# An antibody Fv against the thioredoxin domain of ERp27

The target is the thioredoxin domain of human endoplasmic reticulum resident protein 27 (ERp27): EPTWLTDVPAAMEFIAATEVAVIGFFQDLEIPAVPILHSMVQKFPGVSFGISTDSEVLTHYNITGNTICLFRLVDNEQLNLEDEDIESIDATKLSRFIEINSLHMVTEYNPVTV

The starting binder is an antibody Fv: VH: QVQLQESGPGLVKPSETLSLTCTVSGFSSSSYFIHWVRQAPGKGLEWLGVIYDDDFTIYNTPFTSRLTISVDTSKNQFSLKLSSVTAADTAVYYCARFRSSTEYHWGQGTLVTVSS VL: EIVLTQSPDFQSVTPKEKVTITCRASQSVSSKLHWYQQKPDQSPKLLIKHANTLESGIPSRFSGSGSGTDFTLTINSLEAEDAATYYCQQNTIYPWTFGQGTKLEIK

Backbone model:
Amino acid sequence: EPTWLTDVPAAMEFIAATEVAVIGFFQDLEIPAVPILHSMVQKFPGVSFGISTDSEVLTHYNITGNTICLFRLVDNEQLNLEDEDIESIDATKLSRFIEINSLHMVTEYNPVTV
Amino acid sequence: QVQLQESGPGLVKPSETLSLTCTVSGFSSSSYFIHWVRQAPGKGLEWLGVIYDDDFTIYNTPFTSRLTISVDTSKNQFSLKLSSVTAADTAVYYCARFRSSTEYHWGQGTLVTVSS
Amino acid sequence: EIVLTQSPDFQSVTPKEKVTITCRASQSVSSKLHWYQQKPDQSPKLLIKHANTLESGIPSRFSGSGSGTDFTLTINSLEAEDAATYYCQQNTIYPWTFGQGTKLEIK
């Protein structure tokens, strides 16, 4: 399921090894966001999912609460799900966050249909 | 006040399935993280697994082939089934609820003896 | 899996003495280490959460310290009622794990 990221080197290596990584940075595991993150793993097989509750990892990424972050290798972007959205998170919100922000840059010419 | 109560048969024959129920009461209808922990007589505490809902259940590694934890949210009842039991599975079985990392509620425990 | 190793396994103690129990984790658990007390035929009772935070209703003679991999539970002037088995527990990752326990008895 999601990969446990228990130190900063492990987290950095995980992010660098994949085109899209989605990581839950949580203070505790006993929150609804954890099961919801787990449910995304099979829905997005091209995305690497991680979890960390380690204080040094969270500090390294400037996390003070509960946050889900998406990391894209192609543009080195980090996108955070808003704090208010974490408290009211559900599978639909998280799925949409991943879909919208993992849309890769088209490497070949493809016209937008909308 | 949240209360948890384990129930089930106290005696199970070897090779059969141990089946327990944890009933949660005294509160709201919100979903809960329910953990199962057991303790063989004179031994330490052993974490068995956790359930949040039908789609989120984590089992401790030694039990992944024999253990099933489930929930009936309409009854606030959580079930544990452990198949192919032996004398080594004789223990007091606890269910426990945690609300965030700050509140821990344990059931009173129920002894299950595996004996011919 | 994070293994928690307690020391000592057993200690026979005199009332009013200071008692120290240690818990060592096989990898960092930050401050997500908790201490439980269990008396015979009772459910575990939380004493200390997050390494050093005393649970409501627990006597102040109990204290906890440490972070990362090395943790200590201290009973500062043992009472007879403190005879019990003590467990550390981590909740940084699943599976959750407990130490093997430390049994305290009164001389």

The site comprises loop residues around Trp4, from Gln27 to Ile31, and at Thr53 and Asp54, together with the helical residues Pro32, Val34, Pro35, His38 and Ser55. Binder residues are marked VH or VL, unmarked residues belong to the target, and numbering is sequential along each chain.

All complexes are modelled, so every structure and binding outcome is a prediction rather than a measurement. Each design is built from the best so far, the incumbent, and compared with it.

## CDR-L3 and the helix beside CDR-H2

Design 1 combines VH Glu103Asn with VL Tyr94Leu. The glutamate has no stable partner, whereas the tyrosine lies against Trp4 and Leu29 and hydrogen-bonds to Glu30. With these changes, predicted binding is essentially unaffected, and the starting Fv remains the incumbent. The asparagine stays free, and the leucine retains only Leu29. VH Tyr52 now reaches Leu29 too, which may compensate.

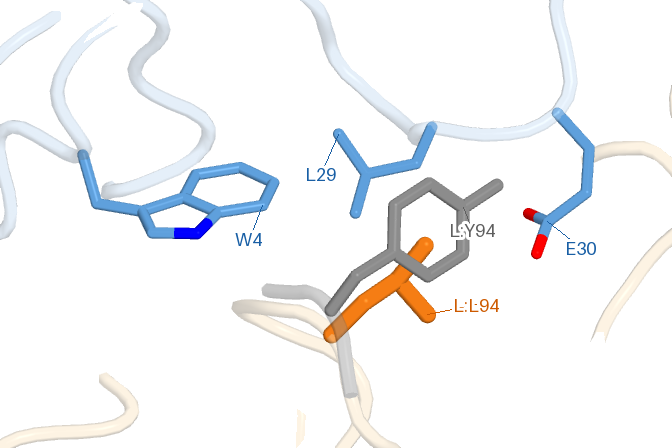
VL Tyr94Leu, with the old side chain in gray, the new in orange, and target Trp4, Leu29 and Glu30 in blue. Dashes in these pictures mark polar contacts in a single prediction; the text counts only contacts that most of the models share.

Design 2, VH Phe56Tyr, adds a hydroxyl to a ring resting on Val34, Pro35 and His38. The variant's engagement with the target is predicted to fade, and it is set aside. The tyrosine touches the same residues, so local contacts do not explain the loss, although partly burying a hydroxyl could carry a desolvation cost.

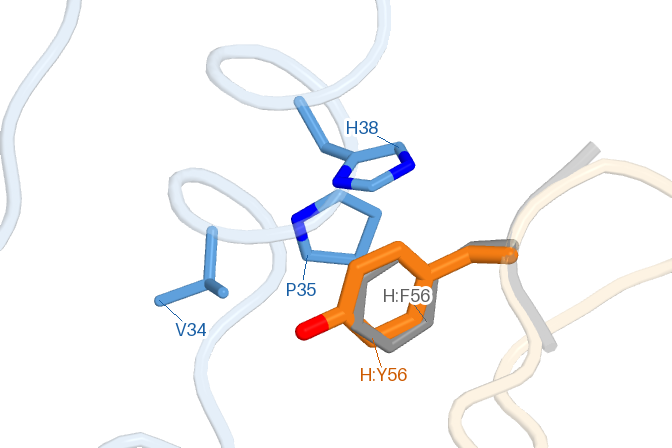
VH Phe56Tyr beside target Val34, Pro35 and His38.

Design 3, VL Ile93Gln, replaces a branched hydrophobic side chain lying against Trp4. Introduced into the incumbent, it produces a predicted gain in binding and is carried forward. Glutamine keeps the Trp4 contact and adds no other. Its methylene groups may cover the indole while its amide tolerates solvent better, but the contacts cannot establish this.

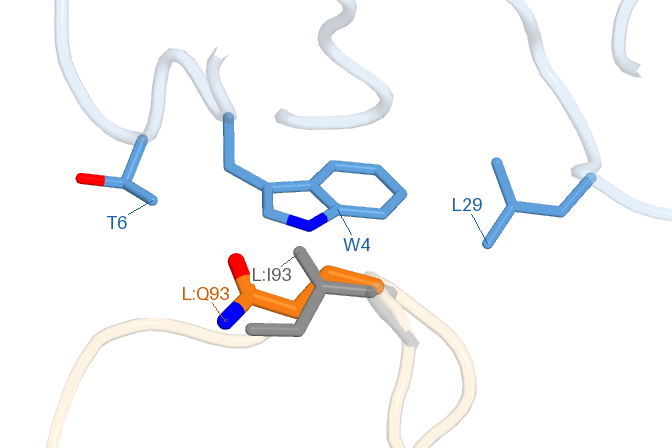
VL Ile93Gln beside target Trp4, Thr6 and Leu29.

## Around Thr53, Asp54 and Glu30

Design 4 makes VL Lys32Asn and VL Thr92Ser, along with the reversion VL Gln93Ile. The lysine hydrogen-bonds to the backbone of Gln27 and Thr53, the threonine's backbone bonds to Thr53, and the glutamine touches Trp4. Together they make for a worse predicted binder and are dropped. The serine adds a bond to Thr53, but the shorter asparagine misses Gln27. Given design 3, restoring isoleucine probably accounts for some of the loss.

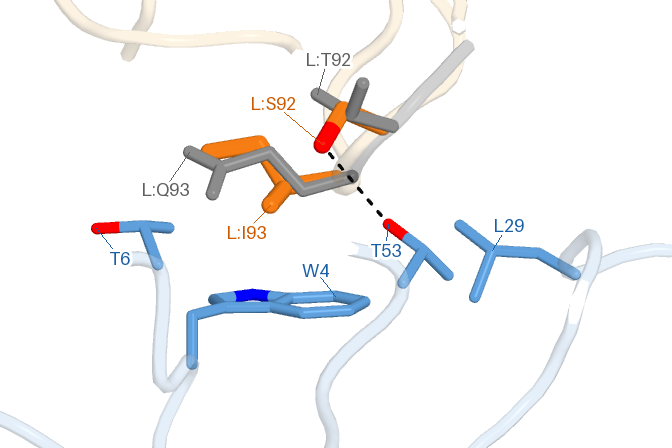
VL Thr92Ser and VL Gln93Ile beside target Trp4, Thr6, Leu29 and Thr53.

Design 5 joins VH His35Arg, VL Ser30Asn and VL Tyr94Leu. The histidine and tyrosine both hydrogen-bond to Glu30, and the serine to Asp54 and the Ser55 backbone. Grafting these changes onto the incumbent greatly loosens its predicted grip, and none is kept. The model cannot place this Fv reliably, so its contacts are unknown. Since the leucine is tolerated in design 1, suspicion falls on the other changes; arginine, for instance, may be too long for the space beside Glu30.

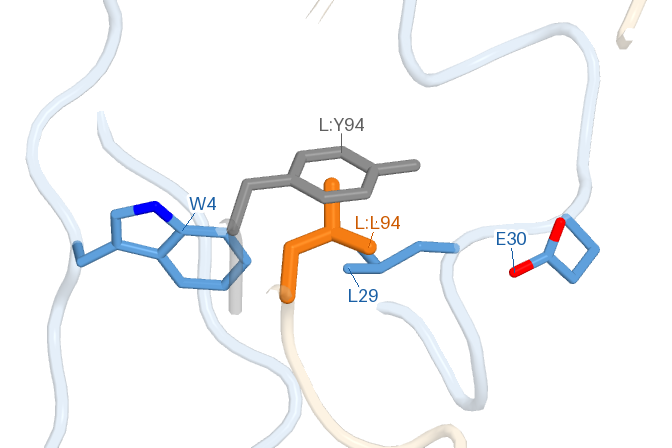
VL Tyr94Leu beside target Trp4, Leu29 and Glu30.

Design 6 pairs VL Ser30His with VL Asn91Trp, enlarging both the serine at Asp54 and Ser55 and an asparagine that only grazes Asp28 and Leu29. Here predicted binding suffers, and the incumbent stands. Histidine keeps the Asp54 bond and tryptophan meets Asp28, but the bond to the Ser55 backbone disappears, as does that between VL Lys32 and Gln27. The added bulk may disturb these closely spaced polar contacts.

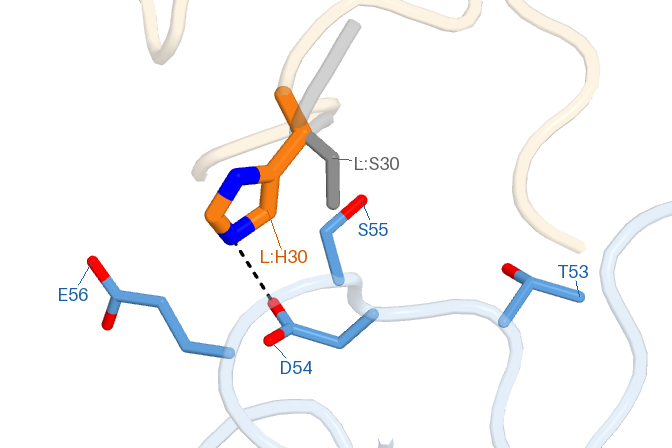
VL Ser30His beside target Thr53, Asp54, Ser55 and Glu56.

Design 7, VL Tyr94Met, puts a flexible chain in place of the ring that touches Trp4 and Leu29 and bonds to Glu30. Its predicted engagement fades slightly, so tyrosine stays. Methionine preserves the nonpolar contacts, but Glu30 loses its bonds to both this position and VH His35, which may explain the small cost.

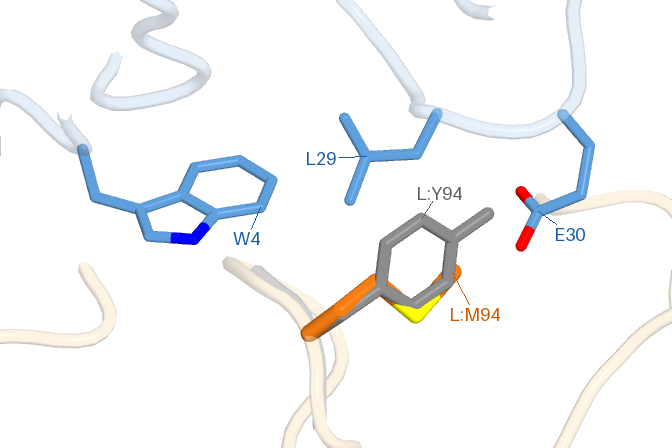
VL Tyr94Met beside target Trp4, Leu29 and Glu30.

Design 8 combines VH Phe56Ile, at the contact with Val34, Pro35 and His38, with VL Thr92Tyr, where the backbone bonds to Thr53. Introduced into the incumbent, the pair produces a large predicted loss and is discarded. No dependable model of the complex emerges. Either reduced cover of the helix or crowding near Thr53 could be responsible.

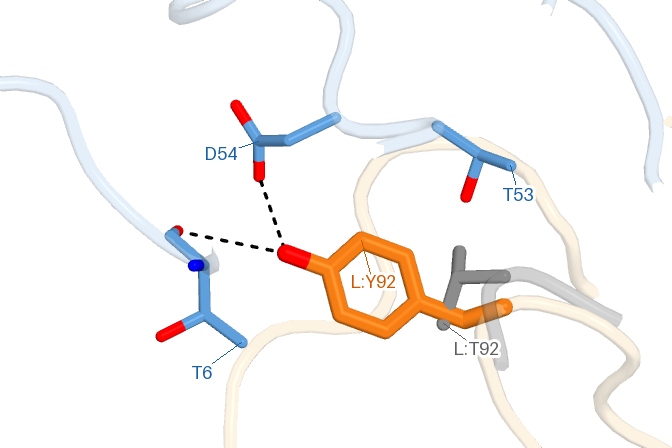
VL Thr92Tyr beside target Thr6, Thr53 and Asp54.

## CDR-L1 and the edge of CDR-H3

Design 9, VL Ser30Phe, removes the hydroxyl that bonds to Asp54 and the Ser55 backbone. It makes for a far worse predicted binder and is rejected. The ring leans on Ser55 and Glu56 but cannot replace the hydrogen bonds, and VH bonds to Glu30 and Asp28 also lapse. A large hydrophobic group appears ill suited to this polar, acidic patch.

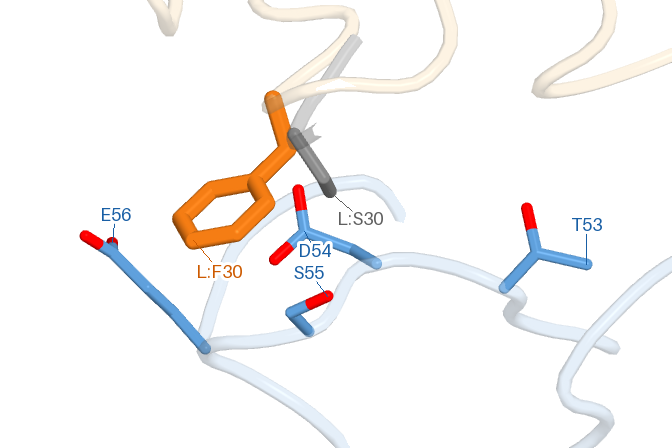
VL Ser30Phe beside target Thr53, Asp54, Ser55 and Glu56.

Design 10, VH Thr102Lys, alters a CDR-H3 residue with no persistent target contact. Grafting it onto the incumbent leaves the predicted grip about the same, and it is not adopted. The lysine also finds no partner, which probably explains its small effect. Elsewhere, new bonds to Asp28 and Asp54 accompany loss of the bond between VH His35 and Glu30.

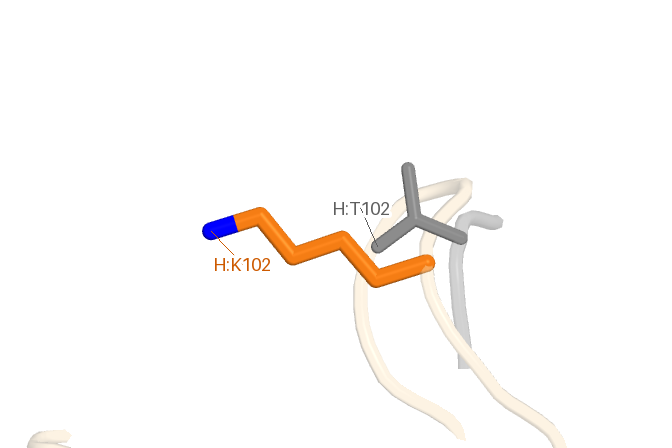
VH Thr102Lys, with no target residue near enough to draw.

Design 11, VL Ser30Arg, places a positive charge where serine bonds to Asp54 and Ser55. Predicted binding suffers severely, and serine is retained. Arginine forms a salt bridge with Glu56 and bonds to Ser55, but gives up Asp54. Its length seems to carry it past the nearer carboxylate, suggesting that fit matters more here than complementary charge.

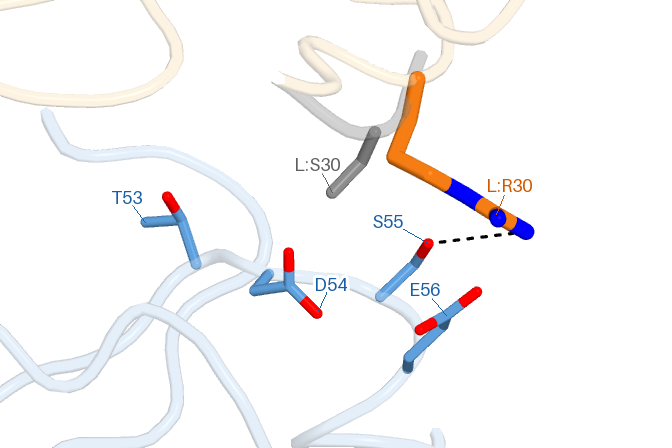
VL Ser30Arg beside target Thr53, Asp54, Ser55 and Glu56.

## The loop from Asp28 to Glu30 and its neighbours

Design 12 combines VL Asn91Asp and VL Trp96Tyr. The asparagine brushes Asp28 and Leu29, while the tryptophan lies against Glu30. The variant's predicted engagement intensifies slightly, and it becomes the incumbent. The aspartate only skims Leu29, whereas the tyrosine hydrogen-bonds to Glu30. Giving that carboxylate a donor is a plausible benefit, though neither change is tested alone.

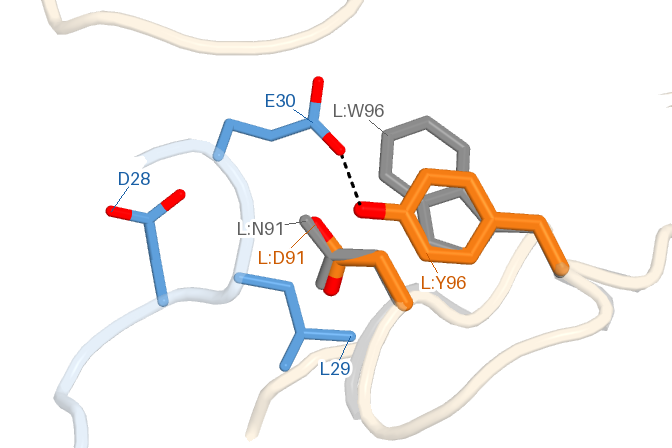
VL Trp96Tyr and VL Asn91Asp beside target Asp28, Leu29 and Glu30.

Design 13 makes VH Asp53Gly, VH Arg99Ser and VL Thr92Ser. The aspartate has no lasting contact, the arginine touches Glu30 and forms a salt bridge with Asp28, and the threonine's backbone bonds to Thr53. Introduced together, they produce a predicted gain, and all are carried forward. Neither new VH residue holds the target, but VH Ser100 now bonds to Asp28. VL Ser92 keeps the backbone bond, and VL Ser30 gains bonds to Ser55. Smaller side chains may let the loops settle more favorably, although no single change can be credited.

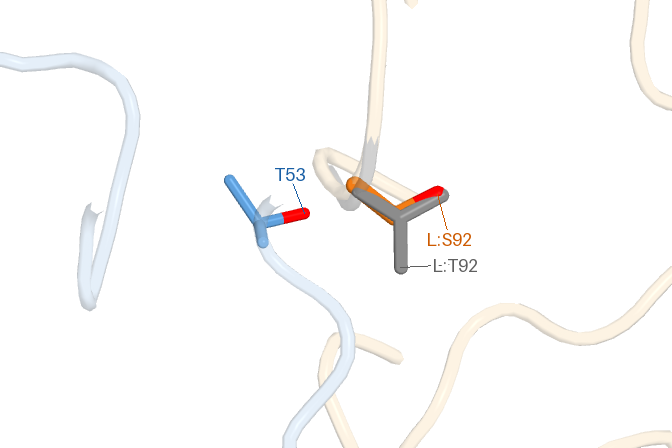
VL Thr92Ser beside target Thr53.

Design 14 pairs VH Phe98Leu with VL Tyr94Leu. The phenylalanine scarcely reaches Glu30, and the tyrosine now touches Trp4 and Leu29 without bonding to Glu30. The pair makes for an essentially unchanged predicted binder and is not kept. VH Leu98 remains peripheral, while VL Leu94 touches Trp4 and bonds to it through the backbone, perhaps offsetting the loss of Leu29.

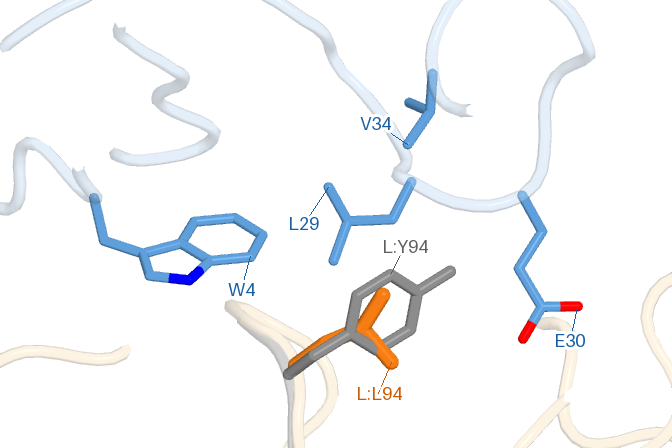
VL Tyr94Leu beside target Trp4, Leu29, Glu30 and Val34.

Design 15 introduces VH Tyr52Ile and VH Ile58Asn. The tyrosine covers Pro32 and Pro35, and the original isoleucine lightly contacts Glu1 and His38. Grafting both onto the incumbent greatly loosens its predicted grip, and they are discarded. VH Ile52 reaches only Pro35, VH Asn58 merely grazes Glu1, and VH Phe33 loses Pro35. Aromatic faces fit well against proline rings, so poorer cover of the prolines is a likely contributor.

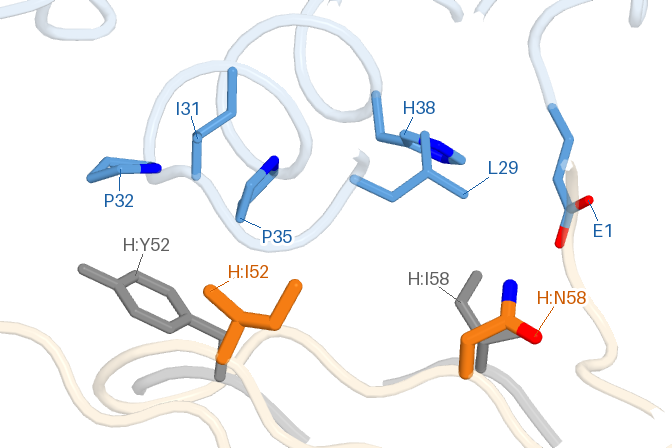
VH Tyr52Ile and VH Ile58Asn beside target Glu1, Pro32, Pro35 and His38.

Design 16, VH Ser100Arg, replaces a serine that touches and hydrogen-bonds to Asp28. Predicted binding is largely unaffected, and the incumbent stands. Arginine lies against Pro32 instead of pairing with Asp28, and VL Ser30 loses its bonds to Ser55. The new packing may roughly balance these losses.

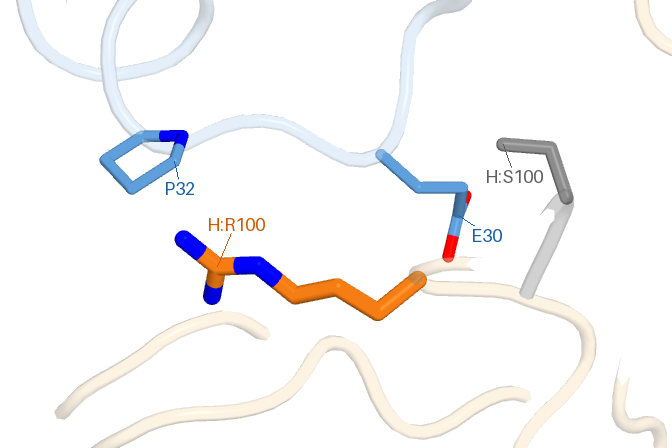
VH Ser100Arg beside target Glu30 and Pro32, with the old binder laid onto the new pose.

## The interface as a whole

The best Fv is design 13, which has a confidently modelled interface and is predicted to bind far better than the start. It carries VH Asp53Gly, VH Arg99Ser, VL Asn91Asp, VL Thr92Ser, VL Ile93Gln and VL Trp96Tyr.

Its sequence is: VH: QVQLQESGPGLVKPSETLSLTCTVSGFSSSSYFIHWVRQAPGKGLEWLGVIYGDDFTIYNTPFTSRLTISVDTSKNQFSLKLSSVTAADTAVYYCARFSSSTEYHWGQGTLVTVSS VL: EIVLTQSPDFQSVTPKEKVTITCRASQSVSSKLHWYQQKPDQSPKLLIKHANTLESGIPSRFSGSGSGTDFTLTINSLEAEDAATYYCQQDSQYPYTFGQGTKLEIK

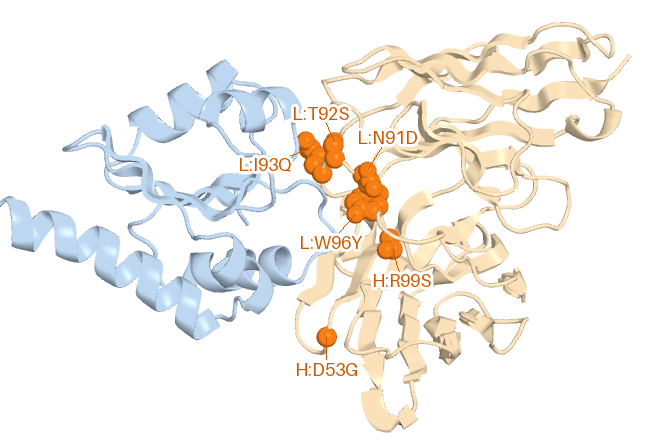
The final complex, with the target in pale blue, the binder in pale orange, and side chains that differ from the start as orange spheres.

The predictions favor aromatic cover of the region from Ile31 to His38, supplied by VH Phe33, VH Tyr52 and VH Phe56. Along the acidic loop they favor hydrogen-bond donors, with VH His35 and VL Tyr96 at Glu30 and VH Ser100 at Asp28; a salt bridge to Asp28 appears dispensable. Near Thr53 and Asp54 they favor small polar residues, most clearly VL Ser30 and more tentatively VL Ser92, with VL Lys32 reaching the Gln27 backbone. Against Trp4, glutamine is preferred to isoleucine at VL 93, while VL 94 is comparatively tolerant.

The same predictions argue against bulky side chains at VL 30, even charged ones, and against a hydroxyl on VH Phe56. On the less direct evidence of combined changes, they also disfavor aliphatic replacements for the CDR-H2 rings, arginine at VH 35 and a large ring at VL 92.